# Antibody Fv replacements against a bacterial esterase

The starting design was an antibody Fv that met its target, a bacterial esterase, mainly through VH.

Target: MAGQRKEAPVNDDPIKREPQDQPEFALHIGARLVSATPERVEFEMPVTRALANRNGVLHGGAIMGLADNAGGTGTFLNLPEGKTTTTLESKTNFLRPIRLGDVARAVSLPLHIGRTTQIWQTTITRGDGKAAAIVTQTQMVIDWKD

Starting design: VH: QVQLQESGPGLVKPSETLSLTCTVSGFSLSRMDVHWVRQAPGKGLEWLGVIKGITFTIYNTPFTSRLTISVDTSKNQFSLKLSSVTAADTAVYYCARFDTDKGVHWGQGTLVTVSS VL: EIVLTQSPDFQSVTPKEKVTITCRASQSVDDELHWYQQKPDQSPKLLIKHASELASGIPSRFSGSGSGTDFTLTINSLEAEDAATYYCQQTNKFPLTFGQGTKLEIK

In silico complex, binder last:
Amino acid sequence: MAGQRKEAPVNDDPIKREPQDQPEFALHIGARLVSATPERVEFEMPVTRALANRNGVLHGGAIMGLADNAGGTGTFLNLPEGKTTTTLESKTNFLRPIRLGDVARAVSLPLHIGRTTQIWQTTITRGDGKAAAIVTQTQMVIDWKD
Amino acid sequence: QVQLQESGPGLVKPSETLSLTCTVSGFSLSRMDVHWVRQAPGKGLEWLGVIKGITFTIYNTPFTSRLTISVDTSKNQFSLKLSSVTAADTAVYYCARFDTDKGVHWGQGTLVTVSS
Amino acid sequence: EIVLTQSPDFQSVTPKEKVTITCRASQSVDDELHWYQQKPDQSPKLLIKHASELASGIPSRFSGSGSGTDFTLTINSLEAEDAATYYCQQTNKFPLTFGQGTKLEIK
């Protein structure tokens, strides 16, 4: 990552987010929250050697993990009060490789926000902006277990 | 029974920080969203913000630069801090739970007067 | 922001009358609209949840109807203890918002 990241434009979003905690898995794979609102979640993840396969390409499992974290975050922000969630289904279309040393960027947007289910679509892009994967996941809205 | 109880100073000087706590009993903090709402004397209800479990805090737009909502799990307490107060911030402050399935609960409210 | 506009702001009513209070949302809130009653020096009390579901312990003379943008709270045979201020609240989108309130007084 070259250069200093200077002042991002001030967003007049009426709702501000403060990331209070990130799951240990997200920290382990190096996924970093960029922004989160009920309508849009963005993460980025540097492609390290630990996440790459033998061909120097980001592992498909890491892509799926990044997307699950992004879509799960969006789901949480839209849960009815006092509920939790679990992933019912997740489907990934792998489109292009992301090379070791690049940065994977996940943007997750809701397709459906219901009382019992939510559907989120996450687009994973490379540093050059081209799509590398598209992930659609169905989240169940459930009660906490005792 | 879920119970919420606000506490803090009733009088705050202009330009200082209003600081309140909400003590929760009868529920797990990590499974609870706590909202803060205020009501100026003779006026309506104004939503200030929410902490969703212990993960995300969402603020109403007019308060984004002055308001902090936080949690201290060791004390079973949620906190509200509102900086740079003026007379316009005089109100009854409530903490509340808006879970329509398990119960909507309001604290009793605490009046905070901003005056010299 | 979703603005909730209640009507009327104030109404003086005779016991046993039917009272209707409306709440109009500036955009759809589906059924995520709730009604509260607040008496002087008290916290708000939930009356109706999800537009039409009576909250636990609330007398059956209270009812709610509507969906989307137009909602109604009805009191079928007003009692003296129903003198209070009534608020609608939407929980469909952040920020959460309340109506401006409707004050009911007994004649």

Numbering is sequential along each chain. VH CDR-H2 lay along target residues 15–20 and against the helix bearing Thr73, Phe76 and Leu77. CDR-H1 and CDR-H3 flanked target Glu81, while VL reached target Ile15 and Arg115. All structures and binding effects were computed rather than measured, and may be mistaken. Each variant was made from, and compared with, the best design so far, called the incumbent.

1. Bottom line on VH G53R with VL K93R: poorer predicted binding. Neither original residue, in CDR-H2 and CDR-L3 respectively, had touched the target consistently. The variant could not be placed reliably, so contacts did not explain the loss.

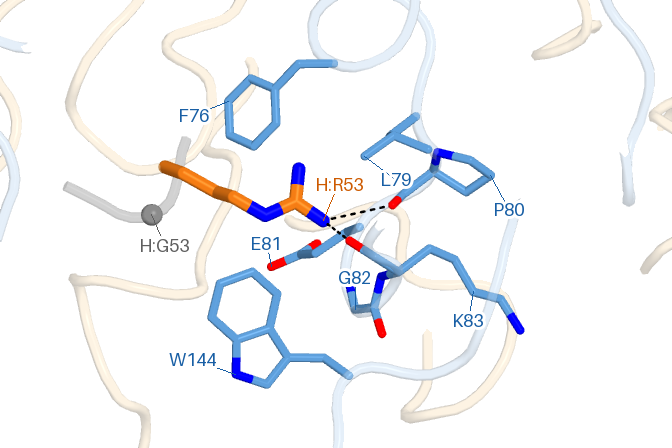
VH G53R near target Phe76, Glu81 and Trp144, with the old side chain gray, the new one orange and target residues blue. These views use one predicted model apiece and draw its polar contacts as dashes; only those that persist from model to model count as bonds in the text.

2. As a variant of the incumbent, VH D33E with I54G was predicted to be a much weaker binder. VH Asp33 in CDR-H1 had rested against target Glu81 despite their like charges, while VH Ile54 only grazed target Gln20 and Asp21. A longer acid may have increased the repulsion, but no dependable pose emerged.

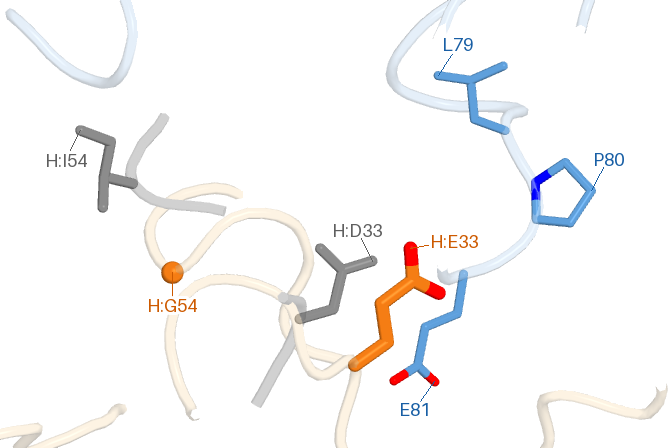
VH D33E and I54G with target Leu79, Pro80 and Glu81.

3. The VH I54R and Y59W variant was expected to bind worse. VH Tyr59 in CDR-H2 had lain against target Lys16 and Glu18, hydrogen-bonding to the latter. Tryptophan lacks the hydroxyl, a possible cost, although the new contacts were uncertain and either replacement could have been responsible.

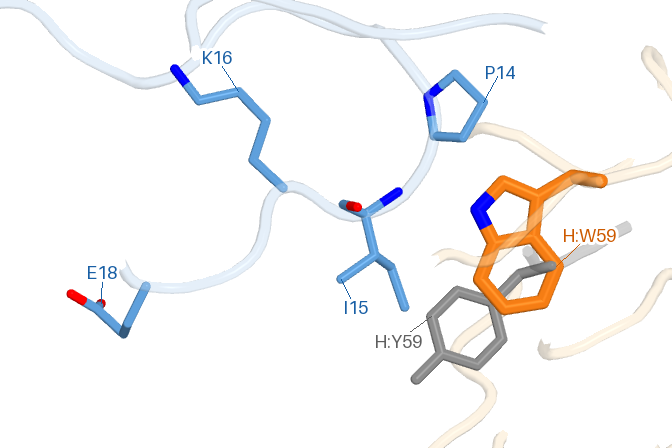
VH Y59W with target Pro14, Ile15, Lys16 and Glu18.

4. Bottom line on VH R31K with D33N: much poorer predicted binding. VH Arg31 in CDR-H1 had leaned on target Trp144 and hydrogen-bonded to the Lys145 backbone. Asparagine removed the negative charge beside target Glu81, yet the variant found no convincing placement, leaving the loss unexplained.

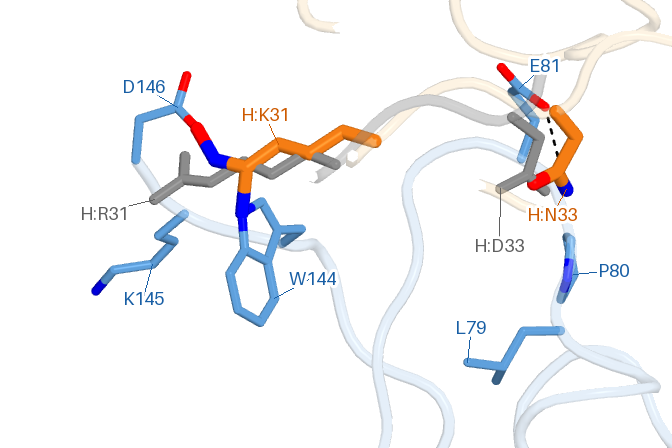
VH R31K and D33N with target Glu81, Trp144 and Lys145.

5. Relative to the incumbent, VH F56Y with F98V was modelled as a far weaker binder. VH Phe56 had covered a largely nonpolar target patch of Pro19, Leu33, Thr73, Phe76 and Leu77. In CDR-H3, the Phe98 backbone had hydrogen-bonded to target Glu81. A buried hydroxyl or lost aromatic bulk might have hurt, but the pose was unresolved.

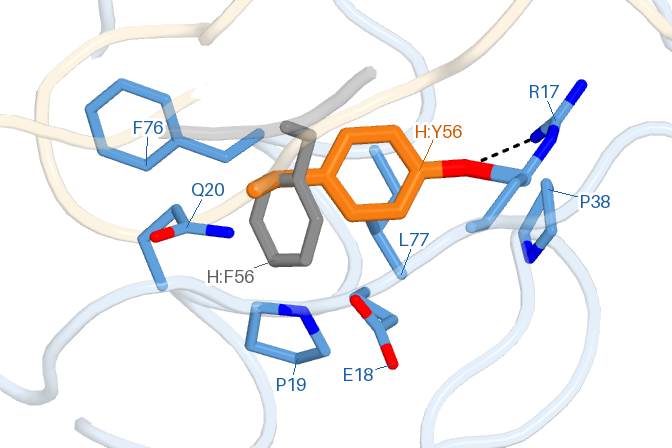
VH F56Y with target Pro19, Phe76 and Leu77.

6. The VH G53R variant was expected to bind far worse. Here the replacement stood alone and gave no reliable pose. Since the glycine had made no steady contact, CDR-H2 may have needed its small size or backbone freedom.

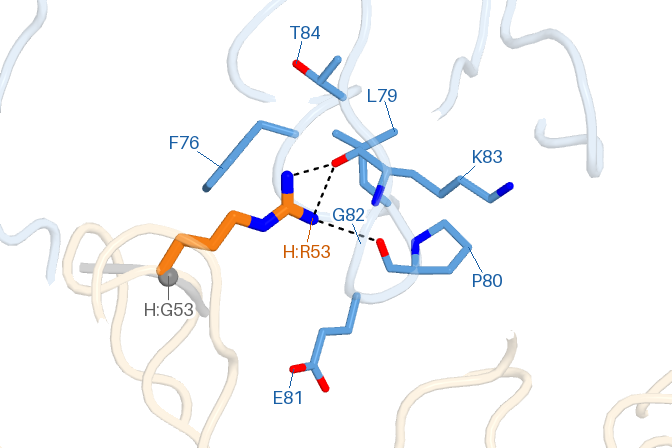
VH G53R with target Phe76 and Leu79 through Thr84.

7. Bottom line on VH R31K with F56Y: poorer computed binding. VH Lys31 kept both of arginine's contacts. VH Tyr56 reached target Arg17 and hydrogen-bonded to Thr73, but lost Pro19 and Leu33. The new bond apparently did not repay the lost nonpolar packing.

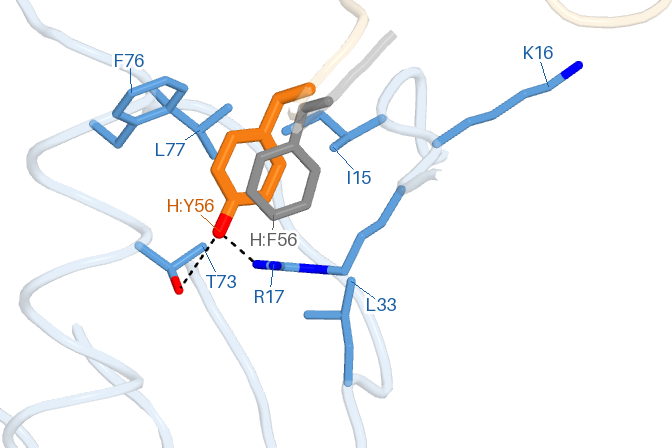
VH F56Y with target Arg17, Leu33, Thr73 and Phe76.

8. As a variant of the incumbent, VH R31K with F56W was a stronger predicted binder. VH Trp56 kept all of phenylalanine's partners and added target Arg17 and Glu18, while VH Lys31 again matched arginine. Among other gains, VH Asp33 hydrogen-bonded to the target Gly82 backbone. Only VH position 56 differed from variant 7, suggesting that the broad indole suited this patch better than a phenol. Both replacements were carried forward.

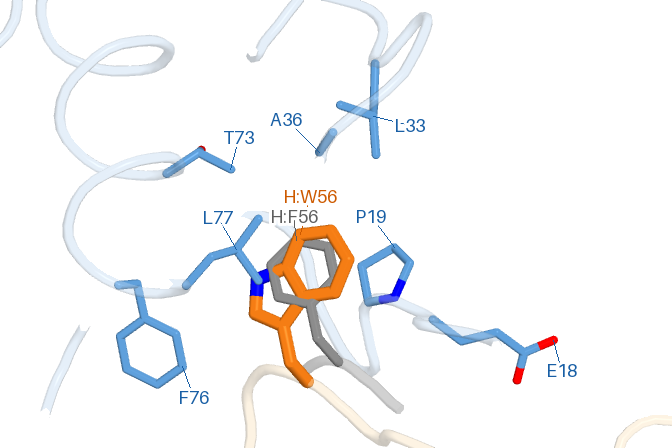
VH F56W with target Pro19, Leu33, Phe76 and Leu77.

9. The VH H35R and T57Y variant was expected to bind worse. In CDR-H1, Arg35 turned histidine's hydrogen bond with target Glu81 into a salt bridge. VH Thr57 had paired backbone to backbone with target Glu18; the tyrosine paired with target Lys16 instead and touched Ala8. The pose changed, perhaps because the bulky ring disturbed that pairing.

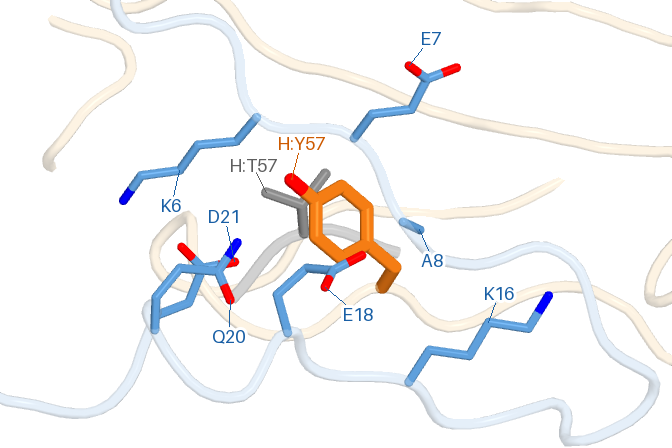
VH T57Y with target Ala8, Lys16 and Glu18.

10. Bottom line on VH H35R with I54G: improved predicted binding. VH Arg35 again formed a salt bridge with target Glu81, and VH Gly54, like isoleucine, only brushed target Gln20 and Asp21. VH Asp33 shed its like-charge encounter with target Glu81 and joined VH Met32 against target Trp144, although VH Lys31 lost its hydrogen bond. Better charge pairing was a plausible cause, but neither replacement was tested alone. Both were kept.

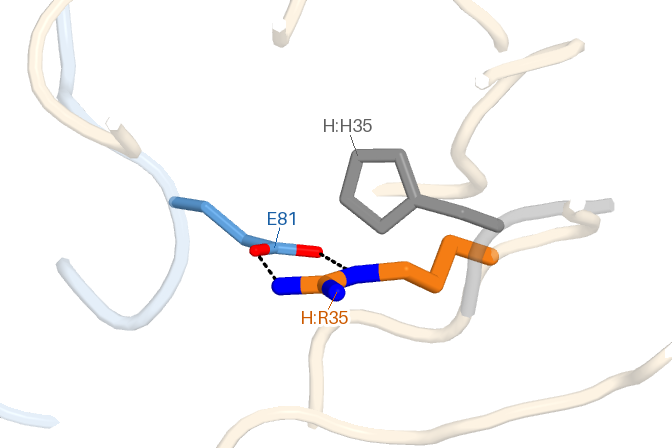
VH H35R with target Glu81.

11. Against the incumbent, VH D99N was modelled as a stronger binder. Asp99 in CDR-H3 had sat close to target Asp146, whereas the neutral asparagine only skimmed target Trp144 and Asp146. Relief of repulsion probably explained the gain, and the replacement was retained.

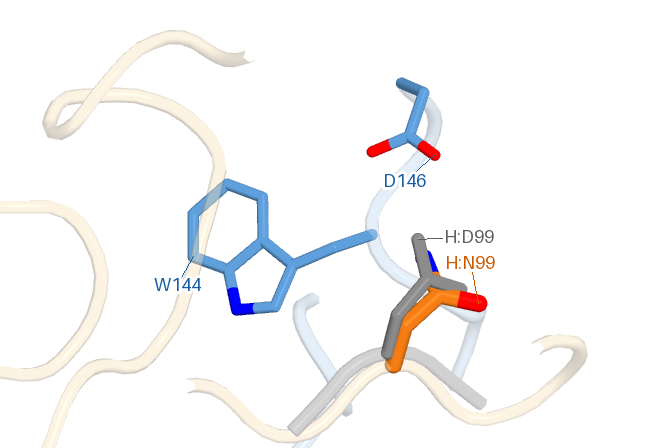
VH D99N with target Trp144 and Asp146.

12. The VL D30Y and T91V variant was expected to bind far worse. Asp30 in CDR-L1 had formed a salt bridge with target Arg115, and Thr91 in CDR-L3 had packed against target Glu81, sharing a backbone hydrogen bond. Both new residues scarcely reached the target. New salt bridges, from VL Glu32 to target Arg115 and VH Asp101 to target Lys145, apparently could not compensate.

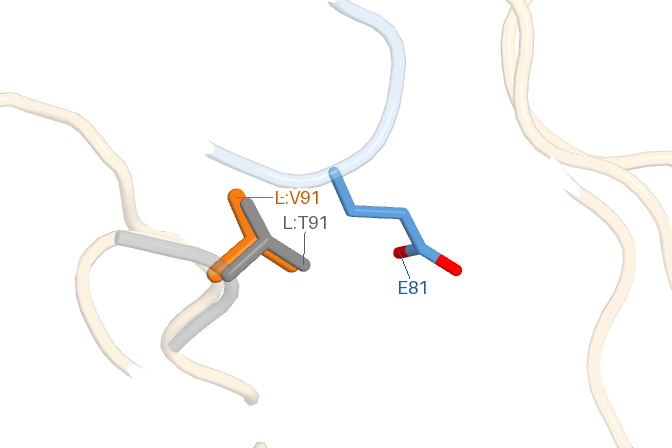
VL T91V with target Glu81.

13. Bottom line on VH K52Y with Y59Q: much poorer computed binding. VH Lys52 had touched target Phe76 and hydrogen-bonded to the Pro80 and Lys83 backbones, a job suited to its amine. Glutamine removed the VH Tyr59 ring that lay against target Lys16 and Glu18. Either loss could have mattered, and no trustworthy pose emerged.

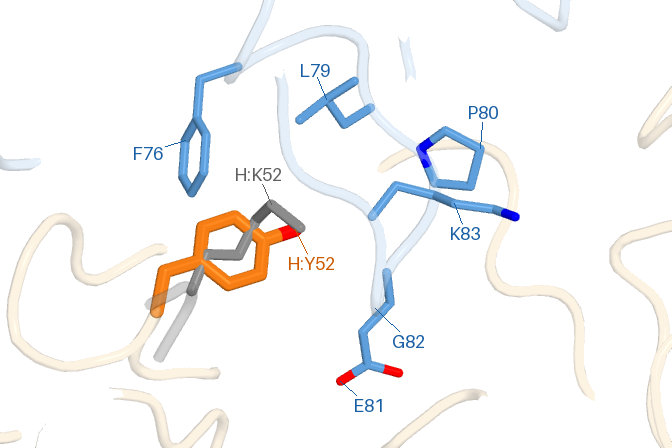
VH K52Y with target Phe76, Pro80 and Lys83.

14. As a variant of the incumbent, VH K31M was predicted to be about equally effective. Methionine rested on target Trp144 as lysine had, suggesting that a long side chain mattered more here than charge. The incumbent kept its lysine.

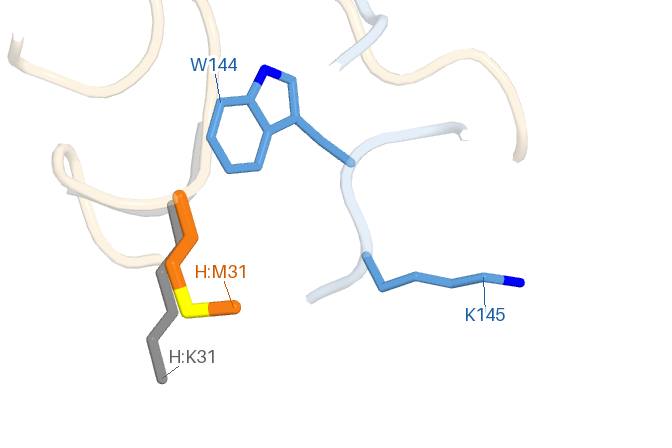
VH K31M with target Trp144 and Lys145.

15. The VH D33S and VL L96Y variant was expected to bind far worse. VH Asp33 had hydrogen-bonded to target Trp144 and the Gly82 backbone, and both original residues had touched target Glu81. Serine may have been too short, or tyrosine too bulky for CDR-L3, but the variant's placement was uncertain.

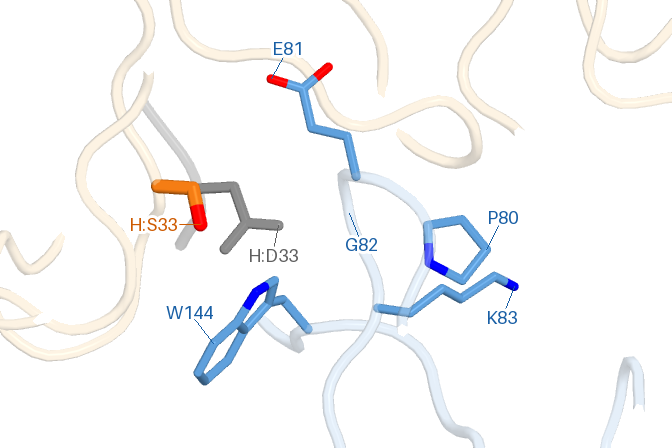
VH D33S laid onto the earlier design's pose, with target Glu81, Gly82 and Trp144.

16. Bottom line on VH F98L with VL D30N: much poorer predicted binding. VH Leu98 hardly reached target Glu81 and Gly82, which phenylalanine had covered. VL Asn30 still touched target Arg115 but lost the salt bridge. VH Asp33 also lost target Trp144 and again faced the charge of Glu81. The two replacements' effects could not be separated.

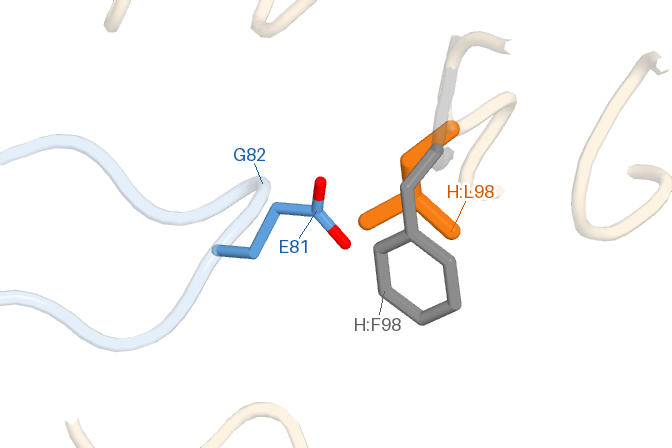
VH F98L with target Glu81 and Gly82.

The best design overall was variant 11, carrying VH R31K, H35R, I54G, F56W and D99N with VL unchanged. It was predicted to bind far better than the start, through a confidently modelled interface.

Final design: VH: QVQLQESGPGLVKPSETLSLTCTVSGFSLSKMDVRWVRQAPGKGLEWLGVIKGGTWTIYNTPFTSRLTISVDTSKNQFSLKLSSVTAADTAVYYCARFNTDKGVHWGQGTLVTVSS VL: EIVLTQSPDFQSVTPKEKVTITCRASQSVDDELHWYQQKPDQSPKLLIKHASELASGIPSRFSGSGSGTDFTLTINSLEAEDAATYYCQQTNKFPLTFGQGTKLEIK

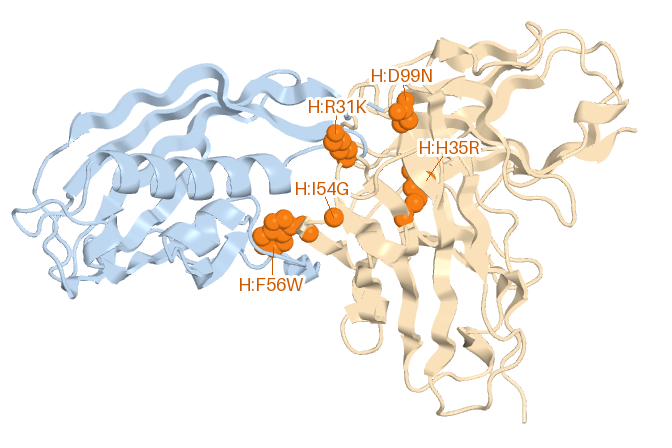
The final complex, with the target pale blue, the binder pale orange and side chains that differ from the start as orange spheres.

For this target, the predictions favored tryptophan at VH 56 over the nonpolar patch around target Phe76 and Leu77, with VH Thr55, Thr57 and Tyr59 pairing along the target backbone. Around target Glu81 and its loop, they favored positive VH Arg35 and Lys52, hydrogen-bonding VH Asp33, aromatic VH Phe98, and close packing by VL Thr91 and Leu96. Acids at VL 30 and 31 complemented target Arg115. Most of these preferences rested on modelled contacts or paired replacements.

Single replacements favored glycine at VH 53 and a neutral amide at VH 99, near target Asp146, while VH 31 accepted lysine or methionine against target Trp144. The predictions argued against arginine at VH 53 and an acid at VH 99 and, less directly, against tyrosine at VH 56 or 57, replacing VH Asp33, or removing the charge at VL 30.